# Designing a minibinder against sarcosine oxidase subunit gamma

The target is sarcosine oxidase subunit gamma from Bradyrhizobium.

Target sequence: MQRPATLVQLTARRGQQPALAAAIWQRLQLNLPQPGHSTSDGAYTLIWIQPGGWLLQAPADIGNAFSVQLKSALAGIAAVVDQSHGKCVLQVSGLSTLEVFARCCRLDLHPRVFDAGRCAVTLVARVSCVLRQVDATPCFDLIVASTFEMWLLEELQEASHAFGSRFIPANAVVGM

Starting binder sequence: SNYETEREALLDQFFEDYEKLMEQNPPPLIGDDDDDDDEELEKEEKKRNMAIQRLFENFKASLKDLEAQ

Here is the predicted structure of the unmutated complex.
């Protein structure tokens, strides 16, 4: 049985962003990132996606109870929406990654302006993605609706053949 | 070729429909949902995801019909 990524969307309720930051720090020892940034300790990643909104990626094997426990802990502080089945994570790396993205994404992703931890909600091959730079080797995560997983993978693989490089999907569960 | 042109037209139509669906079903507003519970928000998200999936399946079915010609 394939295990999907564990993804939860957090939306601070009115006036509760400081309380959310405190609760997340207490529970996970992570800071809420500023706009355009992400925070990670290797196991958990918090990604800014919109004003008052973050996406939390937890270890894939953390279990079914994680989102339920988080909803209870954040009651009155933030809306907690489980995205684990509706979204997937594709990881893209390789020597030609920046050239591939130049063909299908309008953002300037050069490391001098989009360094490790930077993130954005943008279009990649016409698909809305949360794009996050993991490191400057380069390595990027793309978080997309699960419907588009195979479409986007095929688009990126086709674009990479023009540069003689290969992509290695690195999502927690490869749904190929 | 005629197949490749028709395939591209089907793909363009799909993305136009997808964009309209996302405009008609925007994500919940931040800060205005103090009374909404998490289950209602998840129900709305699941409804949106199912609509996207159905639209994509219709595109794949149209593509399969084209390939049968």
């Amino acid at each position: 049985m394939q295990r999907p990524a564990t993804l939860v969307q957090l939306t601070a309720r009115r006036g509760q962003q400081p309380a959310l930051a405190a609760a997340i720090w207490q529970r996970l020892q992570l800071n809420l990132p500023q706009p355009g940034h992400s925070t990670s300790d290797g196991a958990y990643t918090l990604i800014w996606i919109q004003p008052g909104g973050w996406l939390l990626q937890a270890p894939a094997d953390i279990g079914n109870a994680f989102s339920v426990q988080l909803k209870s802990a954040l009651a009155g502080i933030a809306a907690v929406v489980d995205q684990s089945h509706g979204k997937c994570v594709l990881q893209v790396s390789g020597l030609s990654t920046l050239e591939v993205f130049a063909r299908c994404c309008r953002l300037d992703l050069h490391p001098r302006v989009f360094d490790a931890g930077r993130c954005a909600v943008t279009l990649v091959a016409r698909v809305s993605c949360v794009l996050r730079q993991v490191d400057a080797t380069p390595c990027f995560d793309l978080i997309v609706a699960s419907t588009f997983e195979m479409w986007l993978l095929e688009e990126l693989q086709e674009a990479s053949h023009a540069f003689g490089s290969r992509f290695i999907p690195a999502n927690a569960v490869v749904g190929m | 070729s005629n197949y490749e042109t028709e395939r591209e037209a089907l793909l363009d139509q799909f993305f136009e429909d997808y964009e309209k669906l996302m405009e008609q079903n925007p994500p919940p507003l931040i800060g205005d949902d103090d009374d909404d519970d998490d289950e209602e928000l998840e129900k709305e998200e699941k409804k949106r995801n199912m609509a996207i999936q159905r639209l994509f399946e219709n595109f794949k079915a149209s593509l399969k019909d084209l390939e049968a010609q």

Every binding outcome here is computed from a predicted structure; neither structures nor outcomes are measured.

## Trial 1: L29G+D34I

The binder loop mutations L29G+D34I are predicted to boost binding over the starting design. Binder Asp34 forms a salt bridge and a hydrogen bond with target Arg14. Ile34 gives these up and rests against target Thr11, keeping the backbone hydrogen bond to target Arg13. Binder Gly29 grazes target Gln50, whereas Leu29 has no lasting contact, and binder Gly31 loses its backbone bond to target Arg14.

Nonpolar packing or a more flexible loop may outweigh the lost polar contacts, but neither mutation can be credited alone. The double mutant becomes the running best.

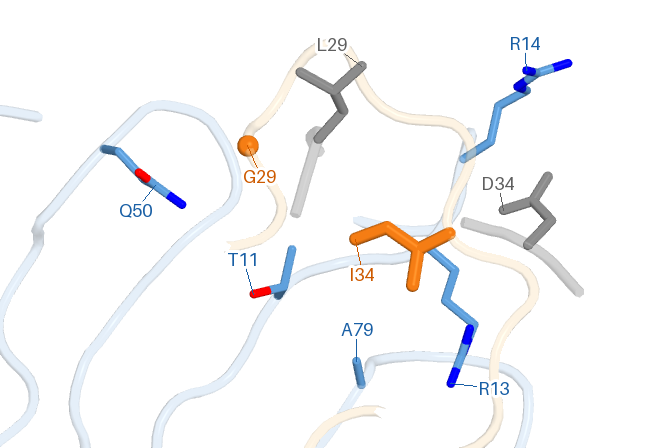
Binder mutations D34I and L29G near target Thr11, Arg13, Arg14 and Gln50, with old side chains gray, new ones orange and target residues blue. Here and below, any dashes link polar atoms that lie close in one sampled model; the discussion ignores those that don't recur across predictions.

## Trial 2: D37S+K60M

With D37S+K60M, predicted affinity increases. Asp37 in the binder loop only brushes target Arg13, and Ser37 makes no regular contact. Position 60, in the binder's second helix, stays clear of the target as either lysine or methionine in this model. Binder Phe15 picks up packing against target Val127, but contacts at the mutated sites do not explain the gain. Both mutations are carried forward.

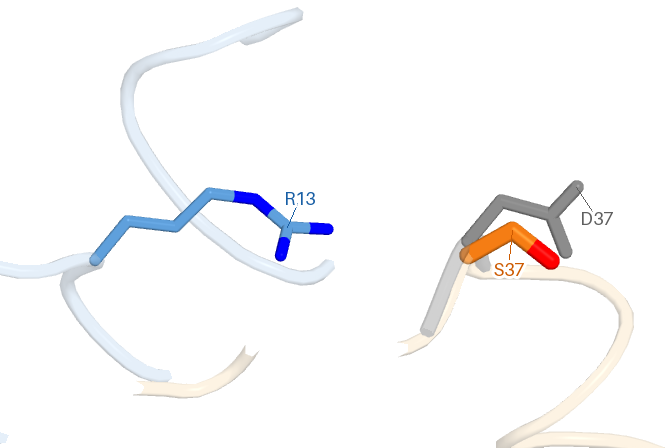
Binder mutation D37S beside target Arg13.

## Trial 3: P28I

P28I is predicted to boost binding and joins the running best. Binder Pro28 merely skims target Gln50, while Ile28 makes backbone hydrogen bonds to target Gln9 and Gln50 and packs against target Val81. Binder Asp38 also gains a salt bridge to target Lys71.

Proline has no amide hydrogen to donate, and its ring restricts the backbone. Replacing it plausibly frees the loop to hydrogen-bond with the target, while the branched side chain offers valine a nonpolar partner.

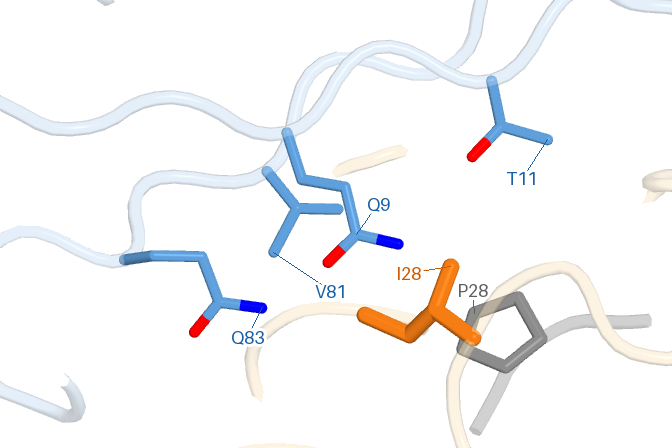
Binder mutation P28I with target Gln9, Thr11, Val81 and Gln83.

## Trial 4: E8Y+Y18W+E42R

Predicted affinity decreases sharply with E8Y+Y18W+E42R. The mutant cannot be placed reliably on the target, so only the old contacts offer clues. Binder Glu8 has no stable partner, Tyr18 lies against target Phe148, and Glu42 pairs with target Lys71 while contacting target Val81 and Asp82.

Arginine at 42 could repel that lysine, and tryptophan at 18 could crowd the phenylalanine, though neither effect is isolated. The running best is unchanged.

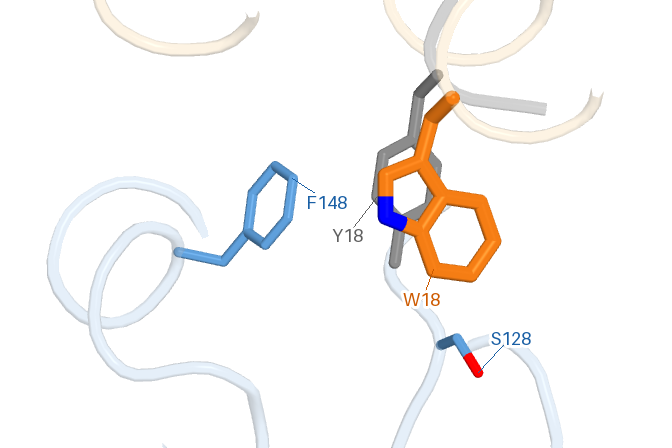
Binder mutation Y18W near target Ser128 and Phe148.

## Trial 5: E4M+E45D

E4M+E45D leaves predicted affinity about level. Position 4, in the binder's first helix, is off the interface before and after. In the second helix, Asp45 keeps the hydrogen bond that Glu45 makes to target Gln83 but loses the accompanying packing, which suggests that the extra methylene matters little. Neither mutation is adopted here.

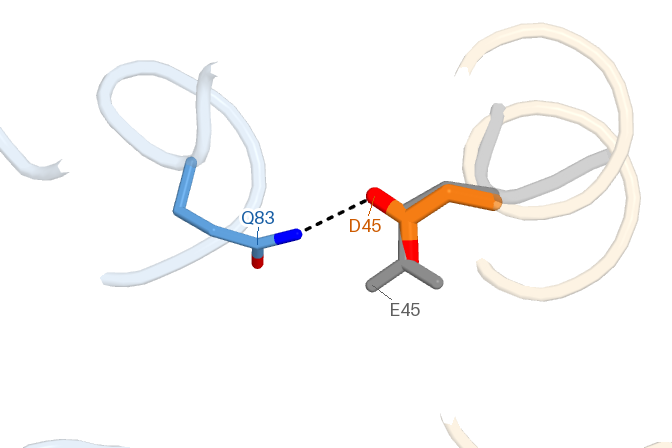
Binder mutation E45D next to target Gln83.

## Trial 6: F15L+E45N+Q53L

F15L+E45N+Q53L is predicted to diminish binding greatly. Phe15, in the binder's first helix, spans target Arg126, Val127 and Trp151, but Leu15 reaches only Arg126. Binder Leu53 replaces a hydrogen bond to target Thr147 with packing. Binder Asn45 still bonds to target Gln83 and now touches Val81, while binder Asp38 loses its packing against target Val80.

The missing aromatic ring is a likely cause, since leucine covers less of this patch, but the other mutations may contribute. The set is discarded.

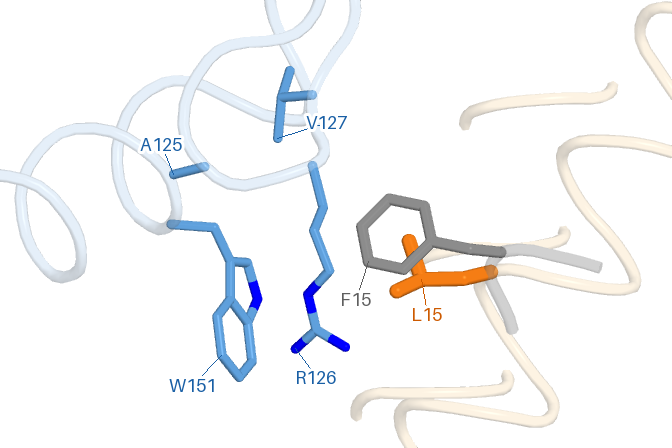
Binder mutation F15L among target Ala125, Arg126, Val127 and Trp151.

## Trial 7: D36L+A51L+Q53K

After D36L+A51L+Q53K, predicted binding is essentially unchanged. Binder residue 36 bonds to target Arg13 through the backbone, as leucine can do just as well as aspartate. Binder position 51 stays out of contact, and Lys53 only grazes target Thr147, losing the hydrogen bond made by Gln53. That bond may be dispensable, or offset by new packing of binder Ile34 against target Arg13. The running best stands.

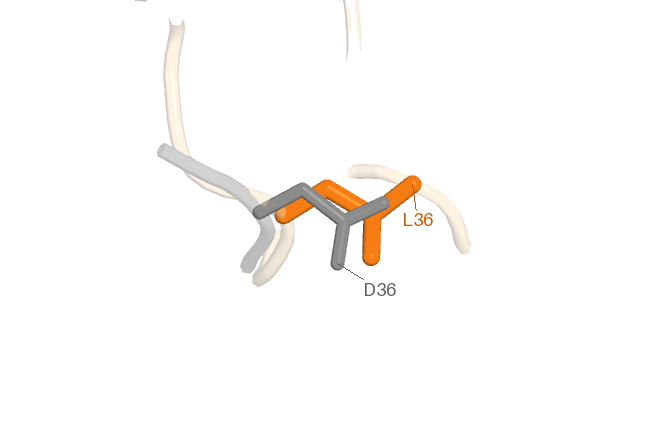
Binder mutation D36L, with no target residue close enough to be drawn.

## Trial 8: E8W+D12W+F15M

With E8W+D12W+F15M, all in the binder's first helix, predicted affinity decreases steeply. Trp12 forfeits the salt bridge from Asp12 to target Arg126 and finds no replacement, while Trp8 only brushes that arginine. Met15 retains contact with target Arg126 but loses Val127 and Trp151. Binder Ile28 also drops its backbone bond to target Gln9.

As in trial 6, a large loss accompanies a nonaromatic residue at 15, although the broken charge pair could matter as much. None of these mutations is kept.

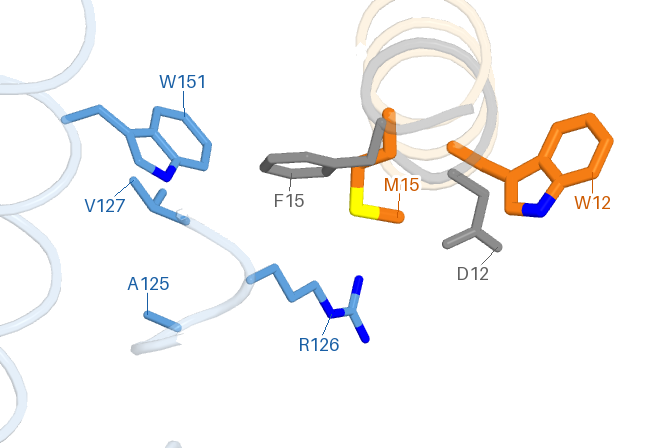
Binder mutations F15M and D12W with target Ala125, Arg126, Val127 and Trp151.

## Trial 9: F14L+G29S+S37Y

The combination F14L+G29S+S37Y is predicted to diminish binding severely. No trustworthy arrangement of the complex emerges, so the new contacts are unknown. In the running best, binder Phe14 rests on target Phe148, Gly29 lightly touches target Thr11 and Gln50, and Ser37 at most skims target Arg13.

Lost aromatic packing, a side chain where only glycine fits, or a bulky tyrosine in the loop could each be responsible. All are left behind.

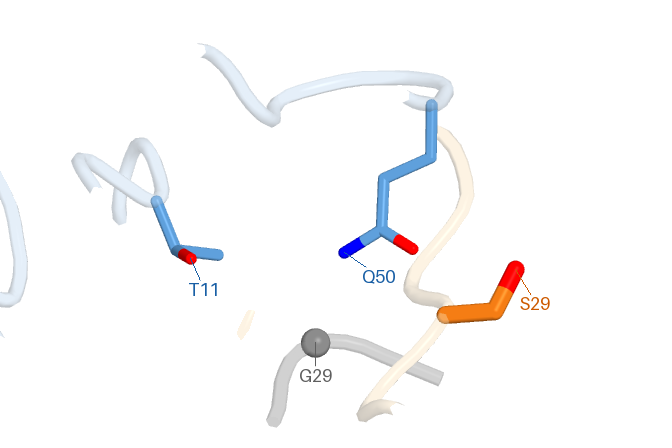
Binder mutation G29S near target Thr11 and Gln50.

## Trial 10: E8R+D33Y+E45Y

Predicted affinity holds steady with E8R+D33Y+E45Y. Binder Arg8 finds no partner, while Tyr33 adds packing against target Arg14. Binder Tyr45 leaves target Gln83 to hydrogen-bond with Gln9 and lie against Val81, and binder Glu19 gains a salt bridge to target Arg126.

However, binder Ile28 loses its own contacts with target Gln9 and Val81. The tyrosine appears to take over partners that were already engaged, which may be why there is no net gain. The mutations are not retained.

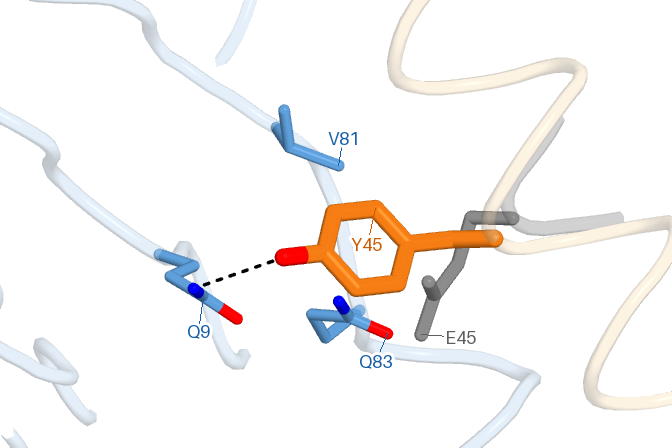
Binder mutation E45Y with target Gln9, Val81 and Gln83.

## Trial 11: Y18H+E45D+I52T

Y18H+E45D+I52T is predicted to boost binding, giving a new running best. The partners stay the same: binder His18 sits against target Phe148, Thr52 against target Thr147 and Phe148, and Asp45 hydrogen-bonds to target Gln83.

Each new side chain is smaller, so a more comfortable fit is possible, but the contacts do not reveal the cause. E45D was part of a neutral pair in trial 5, which hints at positions 18 and 52 or a combined effect.

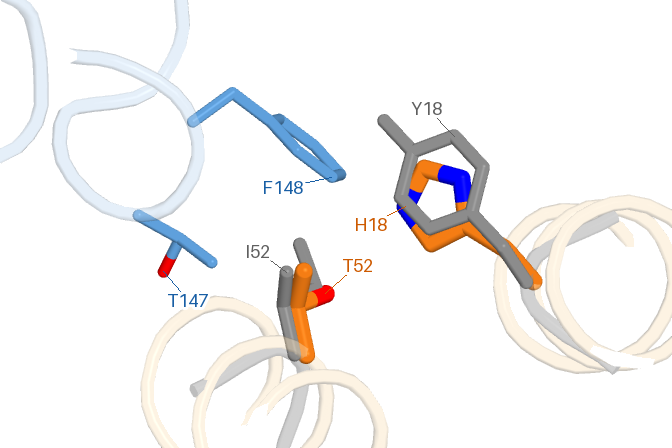
Binder mutations I52T and Y18H beside target Thr147 and Phe148.

## Trial 12: I34Y+D38E+E42N

I34Y+D38E+E42N brings a large decrease in predicted affinity. Asp38, in the binder's second helix, forms salt bridges with target Arg13 and Lys71; Glu38 makes neither, although it still bonds to the backbone of target Val80. Neutral Asn42 loses the binder's other bridge to Lys71. Binder Tyr34 keeps the backbone bond to target Arg13 but shifts its packing from Arg13 and Arg14 to Thr11.

The lost charge pairs are the likeliest explanation. Glutamate carries the same charge as aspartate, so side-chain length seems to matter at 38. The running best stays in place.

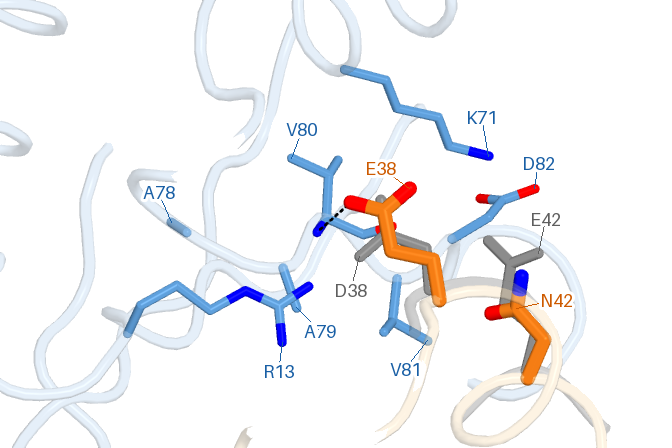
Binder mutations D38E and E42N near target Arg13, Lys71 and the strand from Ala78 to Asp82.

## Trial 13: T5R+D36L

T5R+D36L makes no appreciable difference to predicted binding. Binder position 5 remains away from the target, and Leu36 preserves the backbone bond to target Arg13. Around target Trp151, binder Phe59 and Met60 gain contact as Phe15 loses it, an exchange that may balance out. The pair is set aside.

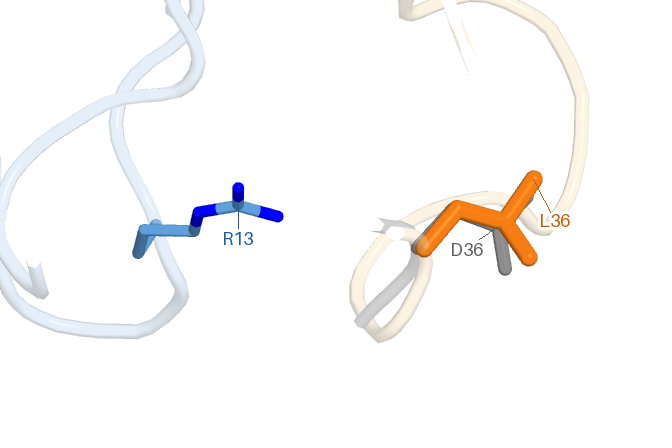
Binder mutation D36L beside target Arg13.

## Trial 14: D36L

On its own, D36L leaves predicted affinity much as it was and is not adopted. The backbone bond from binder residue 36 to target Arg13 again survives. This single mutation supports what trials 7 and 13 suggest: a main-chain contact can tolerate a very different side chain.

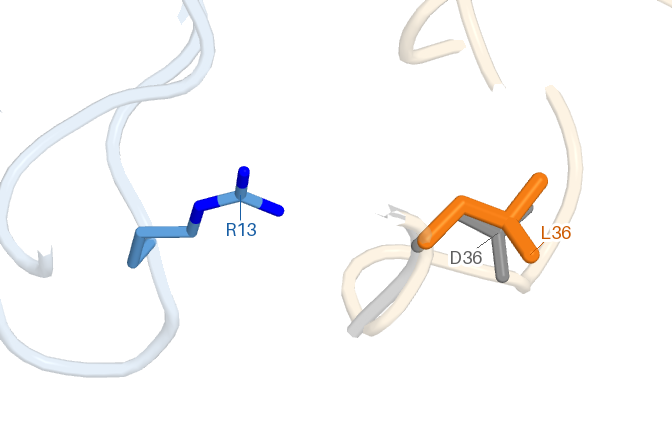
The old and new binder side chains of D36L, shown with target Arg13.

## Trial 15: L11V+D36L

With L11V+D36L, predicted binding stays about the same. Leucine and valine at binder position 11 both make only glancing contact with target Arg126 and Trp151, so shortening the side chain presumably sacrifices little. Binder Leu36 keeps its backbone bond to target Arg13. The running best is retained.

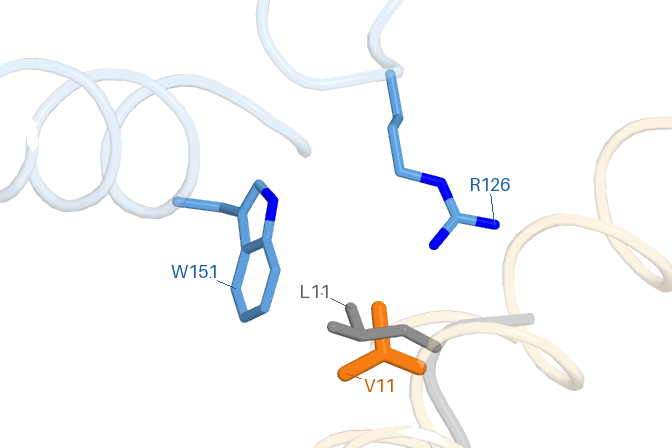
Binder mutation L11V near target Arg126 and Trp151.

## Trial 16: K46R

K46R has no clear effect on predicted affinity and is not kept. Neither lysine nor arginine at this site in the binder's second helix engages the target, and the positive charge is conserved, so the interface probably sees little difference.

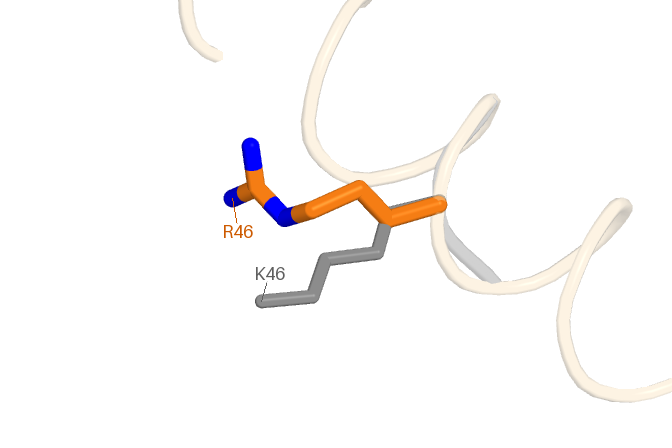
Binder mutation K46R, with no target residue near enough to appear.

## Trial 17: T5R+L11V+E44K

Predicted affinity increases with T5R+L11V+E44K, and all three mutations enter the running best. Binder Val11 now packs against target Trp151, which Leu11 only brushes, and binder Phe59 joins it there. Binder positions 5 and 44 have no persistent target contact before or after.

Better coverage of the tryptophan may help. Yet T5R and L11V each appeared in a neutral trial, and E44K is untested alone, so the gain cannot be assigned to one mutation.

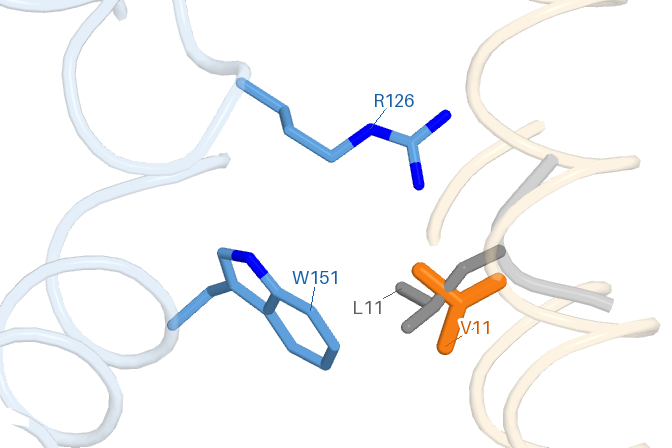
Binder mutation L11V with target Arg126 and Trp151.

## Trial 18: V11W+F14L+D45H

V11W+F14L+D45H is predicted to diminish binding. Each new binder residue reaches further partners: Trp11 adds target Met150 to Trp151, Leu14 adds target Thr147 to Phe148, and His45 exchanges the hydrogen bond to target Gln83 for one to the Asp82 backbone, while packing against Val81 and Gln83. Other gains include a salt bridge from binder Arg7 to target Glu154.

Elsewhere, binder Asp38 loses target Lys71 and Ala79, and binder Ile30 loses target Gln50. Added bulk may shift the binder away from more valuable contacts, or leucine may be a poor substitute for the Phe14 ring. The mutations are rejected.

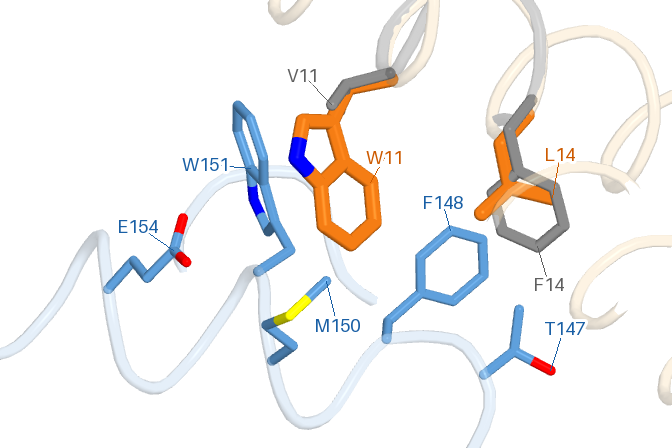
Binder mutations V11W and F14L, with the old binder laid onto the new pose, near target Thr147, Phe148, Met150, Trp151 and Glu154.

## The final design

The overall best design comes from trial 17 and carries T5R+L11V+Y18H+P28I+L29G+D34I+D37S+E44K+E45D+I52T+K60M. Its predicted binding is far stronger than that of the starting design, and its interface is modelled with confidence.

Final binder sequence: SNYEREREALVDQFFEDHEKLMEQNPPIGIGDDIDDSDEELEKKDKKRNMATQRLFENFMASLKDLEAQ

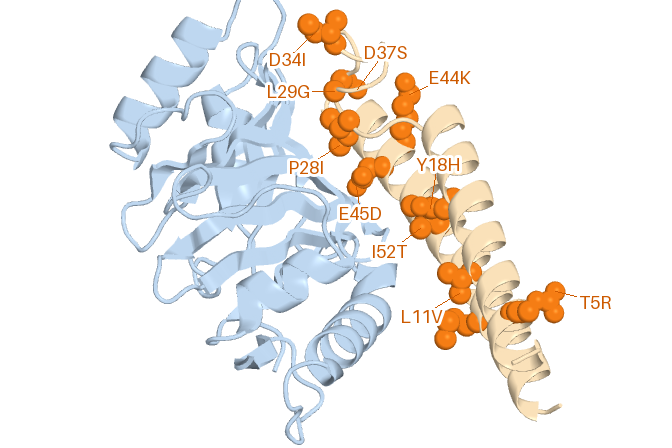
The whole final complex, with the target pale blue, the binder pale orange and side chains that differ from the start as orange spheres.

## What this target wants from a binder

The predictions favor nonpolar cover over target Phe148 and Trp151. Binder Phe14, Phe15 and Phe56 supply aromatic surfaces, supported by Val11, Phe59 and Met60, with the compact His18 and Thr52 beside Phe148.

They also favor acidic side chains facing the target's basic residues: binder Asp12 at target Arg126, Asp38 at target Arg13 and Lys71, and Glu42 at target Lys71. In the binder loop, they favor a backbone able to bond with target Gln9, Gln50 and Arg13. Isoleucine in place of proline at 28 is the one gain traced to a single mutation, while Gly29 and Ile34 are favored as a pair. Binder positions 36, 45 and 46 tolerate some variation.

The predictions disfavor sets of mutations that remove the rings at binder positions 14 or 15, remove the negative charge at 12 or 42, or lengthen Asp38. Every set that introduces tryptophan into the first helix also fares worse, though none of these changes was tested alone. Extra contacts appear to offer no benefit when they displace established ones.